Designing a nanobody against an actinomycete acyltransferase

The target is an Actinomycetes protein classed among the sortase and related acyltransferases, and the sequence used here may be just one domain of it. The site takes in a helix, the loop and strand that follow it, and a few nearby loop residues.

Target sequence: MYVHPDARGRGIARALLEALIDSTEAAGIWTIQSGVFPENTASLALHRGLGFREIGLRERIGRHRGTWRDVVLIERRSRTVGRDA

The binder is a nanobody of 125 residues. Both chains are numbered sequentially as shown, so these are not standard antibody numbers.

Starting binder: QVQLQESGGGLVQPGGSLRLSCAASGLTSSYLAMGWFRQAPGKEREFVAMIVFSSDVIDYADSVKGRFTISRDNGKNTVYLQMDSLKPEDTAVYYCAAVRARIRGSLYAGLDESWGQGTQVTVSS

Structure prediction before any mutation:
Amino acid sequence: MYVHPDARGRGIARALLEALIDSTEAAGIWTIQSGVFPENTASLALHRGLGFREIGLRERIGRHRGTWRDVVLIERRSRTVGRDA
Amino acid sequence: QVQLQESGGGLVQPGGSLRLSCAASGLTSSYLAMGWFRQAPGKEREFVAMIVFSSDVIDYADSVKGRFTISRDNGKNTVYLQMDSLKPEDTAVYYCAAVRARIRGSLYAGLDESWGQGTQVTVSS
Repeated sequence: MYVHPDARGRGIARALLEALIDSTEAAGIWTIQSGVFPENTASLALHRGLGFREIGLRERIGRHRGTWRDVVLIERRSRTVGRDA
Repeated sequence: QVQLQESGGGLVQPGGSLRLSCAASGLTSSYLAMGWFRQAPGKEREFVAMIVFSSDVIDYADSVKGRFTISRDNGKNTVYLQMDSLKPEDTAVYYCAAVRARIRGSLYAGLDESWGQGTQVTVSS
């Protein structure tokens, strides 16, 4: 699954992703998974800077404008939720 | 479901000021931000300003920096856009937007945007 809006100003995109991370941790969600097109290097860099890691490339997993597209699956594991004491 | 009601639009001379308000109802904890977009005749809707609730991070379009100020009231779920030094090119319908995290079970599935009906701002020379 890939999902992230990318049409806004660059500072707001980072702030929204940070807010998402905070919201999911407050709700007890211990991992976030998302997909990014491989050529969207700005998005990959932004996510990597906020603790996401690349899990793998999913070949031709989705369609975009009539074309089958590869998607990089990325994941962020919470550092606070979903841990043993 | 969030409902957004804009107000405060109108006709103003260049150099003048207006203050837009957006009252939100149904704003649950899954909403991350609110802001303003505008659409001039014959143009695409464009970003103006946004405030992220958890961090109070604010961003503005370059064309309005230093002239417009976004703010949020305490506990009333209302966002404002103070527009100063208005120019004819600021003429547009201004839309309030709210951004929500879409979650399916335990997975994040993206962001949703909800929009108000818009309020007209006209800056007449």

All structures and binding effects here are computed, and none is measured. At the start, the binder's L32 in CDR1 and M50, V52, V57 and D59 in CDR2 cover the target helix between I12 and L20. In CDR3, I103 meets target I29, and Y108 meets target L20 and I32. Each new design modifies the best one so far, called the working design, and is compared with it. Substitutions always refer to the binder.

We begin with R104L, which replaces a CDR3 arginine that has no stable contact with the target. The substitution is predicted to be neutral and is not kept. The leucine finds no lasting partner either, although binder E113 now touches target H4. Charge probably matters little in a side chain so uninvolved.

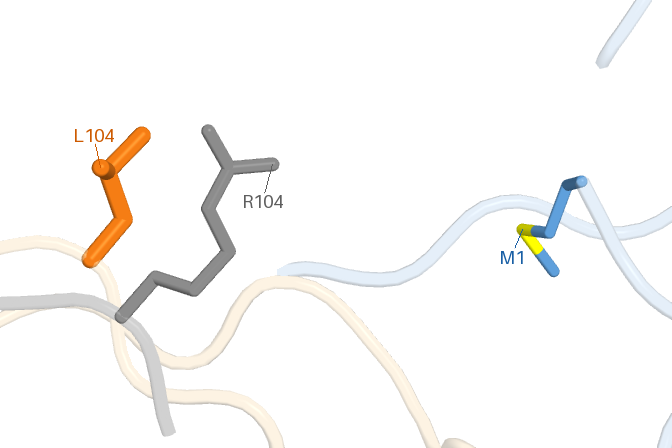
R104L is shown near target M1, with the old side chain in gray, the new one in orange and the target in blue. Here and below, any dashes link polar atoms that lie close in one sampled model; the discussion ignores those that don't recur across predictions.

Y108T changes the CDR3 tyrosine that rests on target L20 and I32. This design is a better predicted binder and becomes the working design. The threonine keeps those contacts and adds target T24, while its backbone hydrogen-bonds to the backbone of target T31 and Q33. Neighbouring binder L107 also reaches T31. Losing the bulky ring likely lets CDR3 lie close enough to pair with the strand, and threonine's branched side chain suits such an extended conformation.

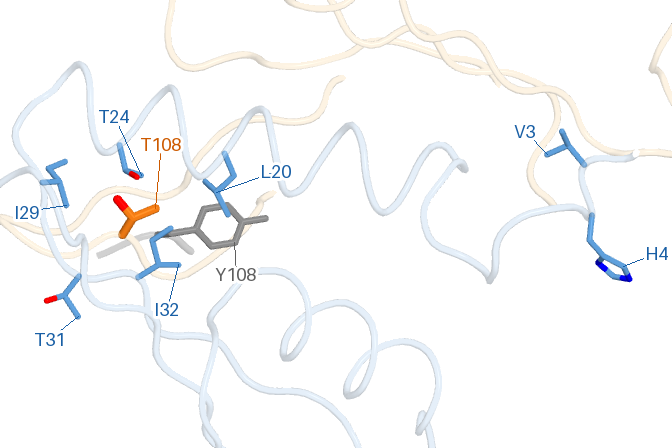
Y108T is shown with target residues including L20, T24, T31 and I32.

In CDR2, V57 lies against target I12 and A15. With V57T, computed binding stays about level, and the valine is retained. Threonine, similar in shape but carrying a hydroxyl, holds on to A15 and loses I12. That contact may be inexpensive to lose because other CDR2 residues also cover I12.

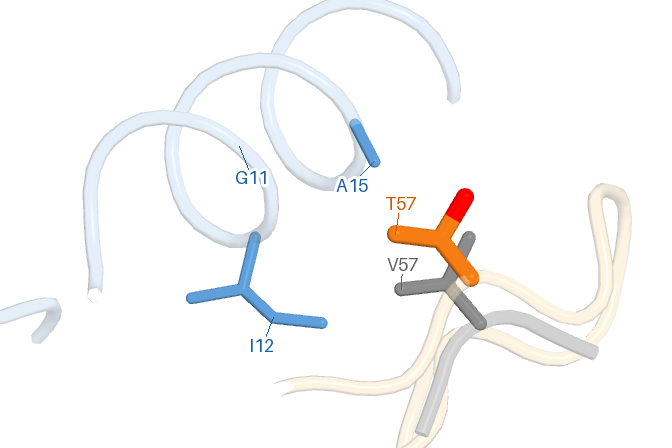
V57T is shown with target G11, I12 and A15.

V57A shortens the same side chain over target I12 and A15. The design ranks about the same and is set aside. Alanine only grazes the two residues. Elsewhere, binder L111 meets target M1 and binder D62 forms a salt bridge with target R10, though binder K65 brings its own positive charge close to that arginine. These changes may offset one another, or position 57 may simply contribute little.

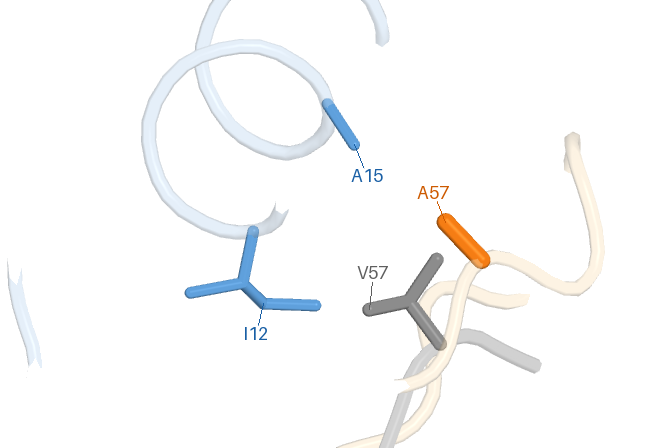
V57A is shown with target I12 and A15.

D59R reverses the charge of another CDR2 residue that touches target I12. Computed binding goes down, so the aspartate stays. Arginine still touches I12, and the contacts alone do not explain the loss. Plausibly a long, positive side chain is unwelcome at the start of this helix, near target R8 and R10.

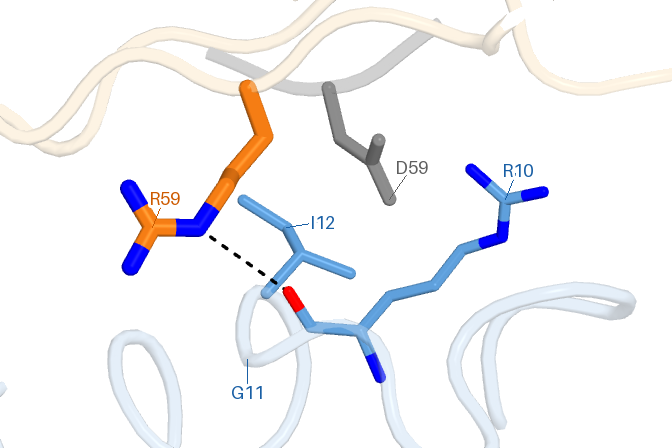
D59R is shown with target R10, G11 and I12.

In CDR1, L32T replaces the leucine seated on target A19 and L20. The result is a much poorer predicted binder and is discarded. No reliable bound arrangement emerges, so there are no new contacts to interpret. A reasonable inference is that this hydrophobic stretch of helix needs leucine's reach and nonpolar surface, which the shorter, more polar threonine cannot supply.

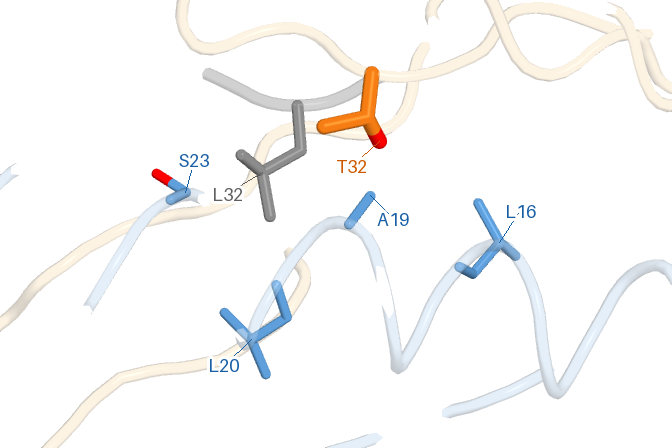
L32T is shown with target L16, A19, L20 and S23.

The next design is D59N + I103F + L107F. Beforehand, D59 touches target I12, I103 touches I29, and L107 lies on T31 and Q33. The combination ranks worse and is not adopted. N59 stays on I12, F103 spreads over target T24, A27 and I29, and F107 leaves the strand for W30. Lost strand contact or the missing negative charge could be responsible, but the three substitutions cannot be separated. The broader footprint at 103 does not ensure a better overall prediction.

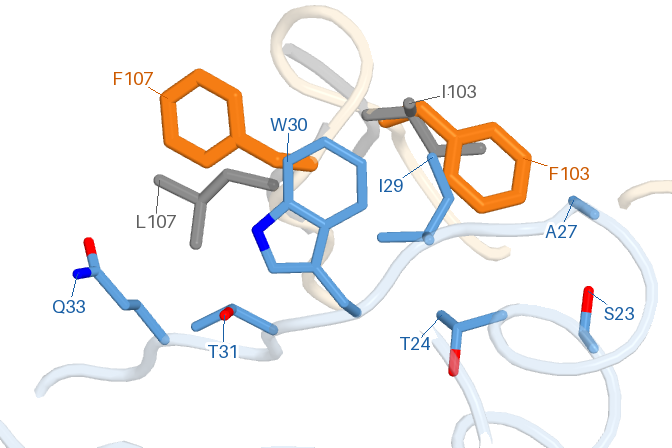
L107F and I103F are shown with target residues including T24, A27, I29, W30 and T31.

L107G removes the side chain that lies on target T31 and Q33. Computed binding goes up, and this becomes the working design. The glycine makes backbone hydrogen bonds with target W30 and T31. The wider interface adjusts too: binder L32 and V99 gain target L16, and framework E44 reaches target R65, while binder S106 loses its hold on W30. Glycine's small size and flexibility probably let the main chain settle against the target, which appears to be worth more than the leucine's packing.

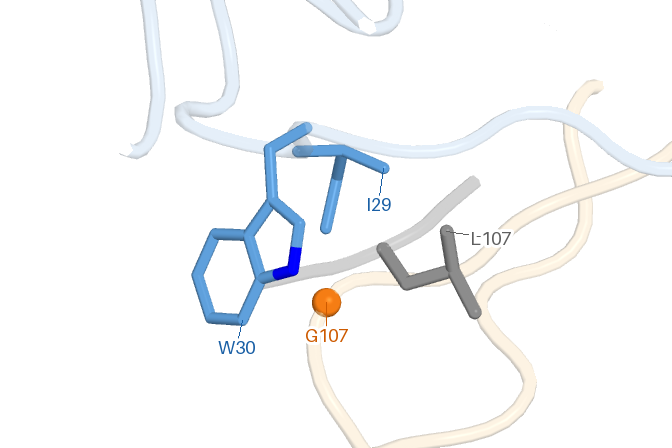
L107G is shown with target I29 and W30, with the old binder superimposed on the new pose.

D59W puts a large aromatic residue in place of the aspartate beside target I12. It is predicted to be strongly deleterious and is dropped. Tryptophan touches target G11 as well as I12, and binder M50 gains L16. However, binder V52 and V57 lose I12, and L32 loses L16. The ring seems to disturb how its neighbours sit on the helix and, like arginine, it replaces a short acidic side chain with a bulky one lacking that charge.

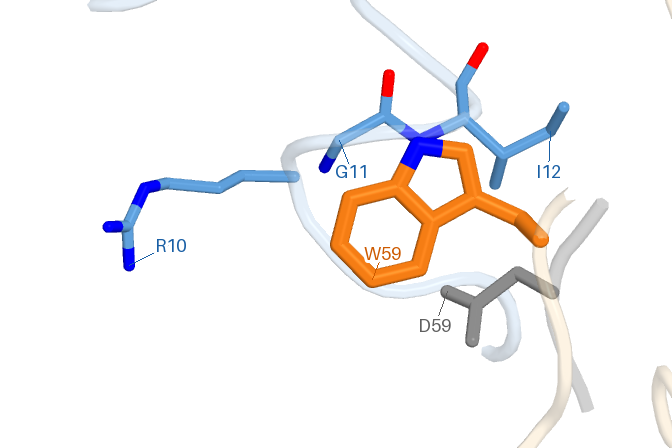
D59W is shown with target R10, G11 and I12.

A101Y + R104L + L111M changes three CDR3 positions. A101 only brushes target L20, S23 and T24, R104 brushes Q33, and L111 rests on L16 and L20. The design ranks better, and all three substitutions enter the working design. Y101 now lies firmly on target L20, S23, T24 and I29. M111 keeps the leucine's partners and extends to target Y2 and L17, binder A109 gains I29, and L104 remains marginal. The tyrosine ring and flexible methionine probably fill space left open before. R104L was neutral alone in an earlier background, which points toward the other two, but neither is tested separately.

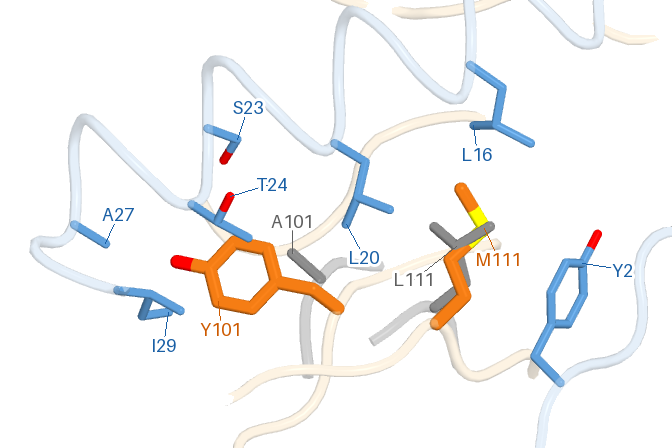
L111M and A101Y are shown with target residues including Y2, L16, L20, S23, T24 and I29.

R102V changes a CDR3 arginine with no persistent target partner. Computed binding is essentially unchanged, and the working design stands. Valine makes no lasting contact either, so this side chain seems to lie outside the interface even though it follows Y101 directly.

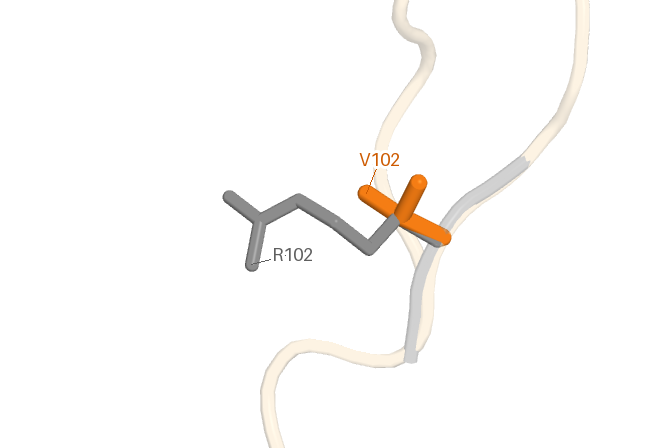
R102V is shown with no target residue near enough to be drawn.

V57T is now tried in the current background, where the valine still touches target I12 and A15. It is predicted to be neutral and is not carried forward. This time threonine keeps both contacts. Together with the alanine result, this suggests a position tolerant of small side chains, polar or not.

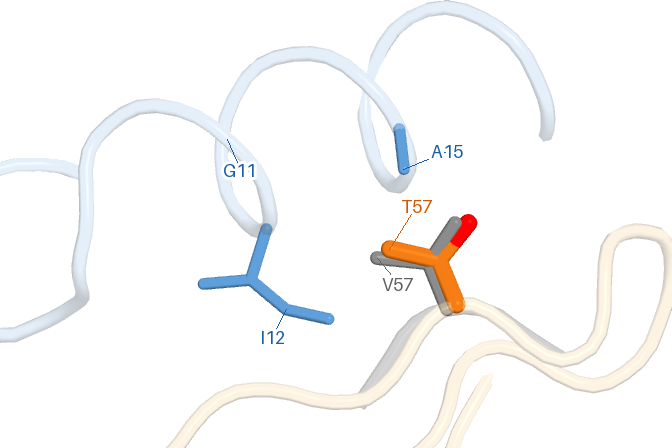
V57T is shown beside target G11, I12 and A15.

In R102V + S106P + E113I, the original R102 has no stable contact, S106 skims target W30, and E113 touches target Y2 and forms a salt bridge with R8. The design ranks about level with the working design, which stays in place. V102 remains free, P106 still only skims W30, and I113 exchanges the glutamate's contacts for target V3. The salt bridge may add little, though compensation among the substitutions is possible.

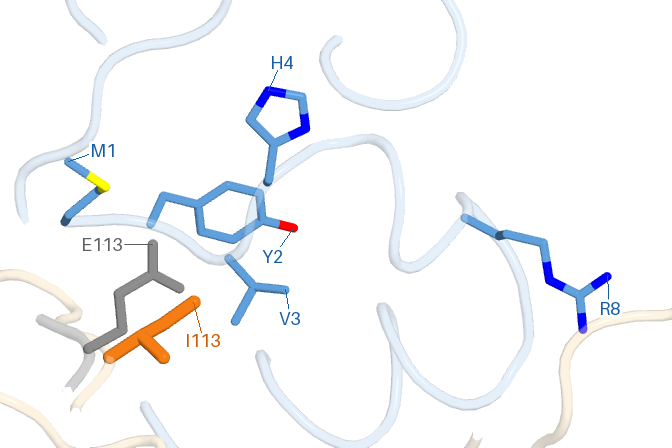
E113I is shown with target M1, Y2, V3, H4 and R8.

V52I + D59N + T108Y alters both CDR2 and CDR3. V52 covers target I12, A15 and L16, D59 touches I12, and T108 by now sits on T31 and Q33. This is a poorer predicted binder and is not kept. Each new residue retains its predecessor's partners, Y108 adds a hydrogen bond to target Q33, and binder L104 also settles on Q33. Along the helix, however, binder L32 loses A19, V57 loses I12 and Y101 loses L20. Added bulk may be shifting the binder on the helix. That would fit the earlier preference for threonine at 108, but no single substitution can be blamed.

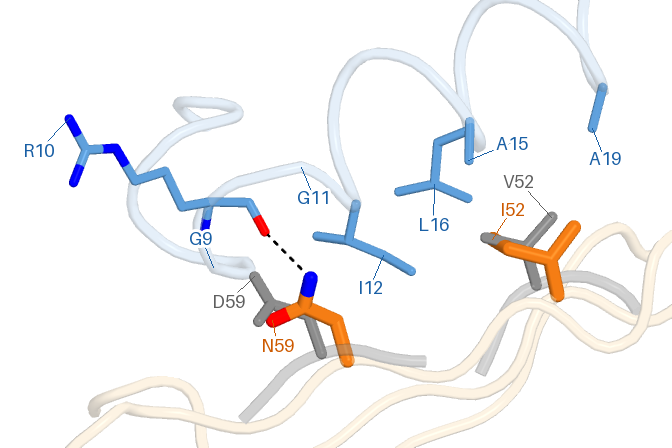
V52I and D59N are shown with target residues including R10, I12, A15 and L16.

G107E gives a side chain to the glycine whose backbone pairs with target W30 and T31. Computed binding goes down, and glycine is retained. The backbone hydrogen bonds survive and the glutamate adds contact with W30, so the contacts offer no direct explanation. Since leucine also does less well than glycine here, a side chain may strain or crowd this close approach.

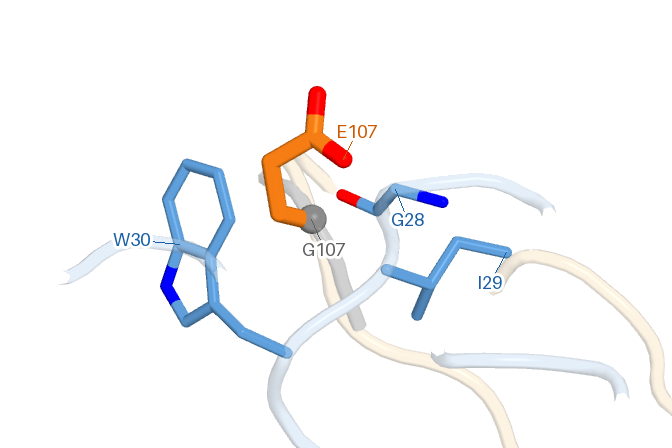
G107E is shown with target G28, I29 and W30.

E113I alone replaces the glutamate that touches target Y2 and pairs with R8. The substitution is predicted to be neutral and is left out. Isoleucine has no stable target contact, and binder M111 loses Y2 as well. These interactions therefore seem dispensable, perhaps because an exposed salt bridge gains little over hydration of its two charges.

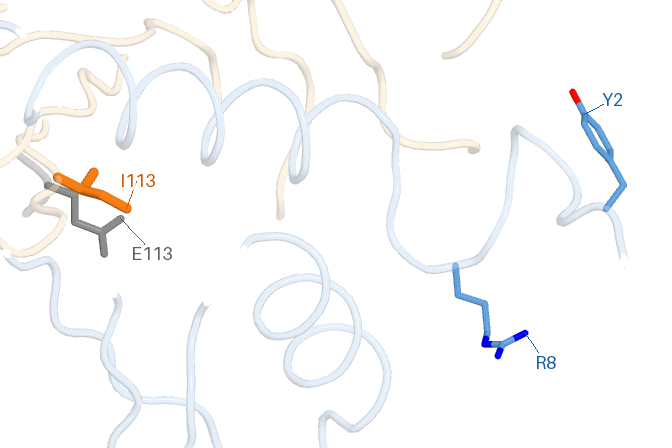
E113I is shown with target Y2 and R8.

The best design overall carries A101Y + R104L + L107G + Y108T + L111M, all in CDR3. It is a far better predicted binder than the starting nanobody, and its interface is modelled with confidence.

Final binder: QVQLQESGGGLVQPGGSLRLSCAASGLTSSYLAMGWFRQAPGKEREFVAMIVFSSDVIDYADSVKGRFTISRDNGKNTVYLQMDSLKPEDTAVYYCAAVRYRILGSGTAGMDESWGQGTQVTVSS

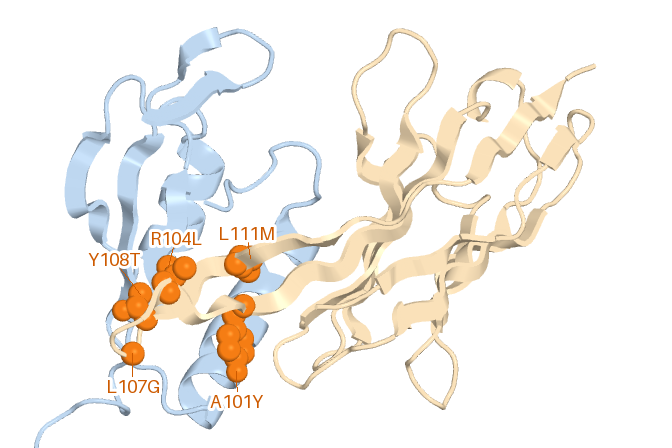
The whole final complex is shown with the target in pale blue, the binder in pale orange and the side chains that differ from the start as orange spheres.

The predictions favor a binder that covers the hydrophobic face of the target helix while pairing its backbone with the adjoining strand. On the helix, they favor leucine at binder position 32 over target L16, A19 and L20, with M50 and V52 retained around I12. Tyrosine at 101 and methionine at 111 are favored as part of a group, extending coverage to target L17, S23, T24 and I29. At the strand, they favor glycine at 107 and the compact threonine at 108, with the backbones of G107 and A109 bonding to target W30, T31 and Q33.

At binder position 59, no design tried does as well with a replacement as with the short, acidic aspartate. Positions 57, 102, 104 and 113 tolerate the substitutions tested. The predictions weigh against a short polar residue at 32, a bulky or positive one at 59, a leucine or glutamate side chain at 107, and a large ring at 108.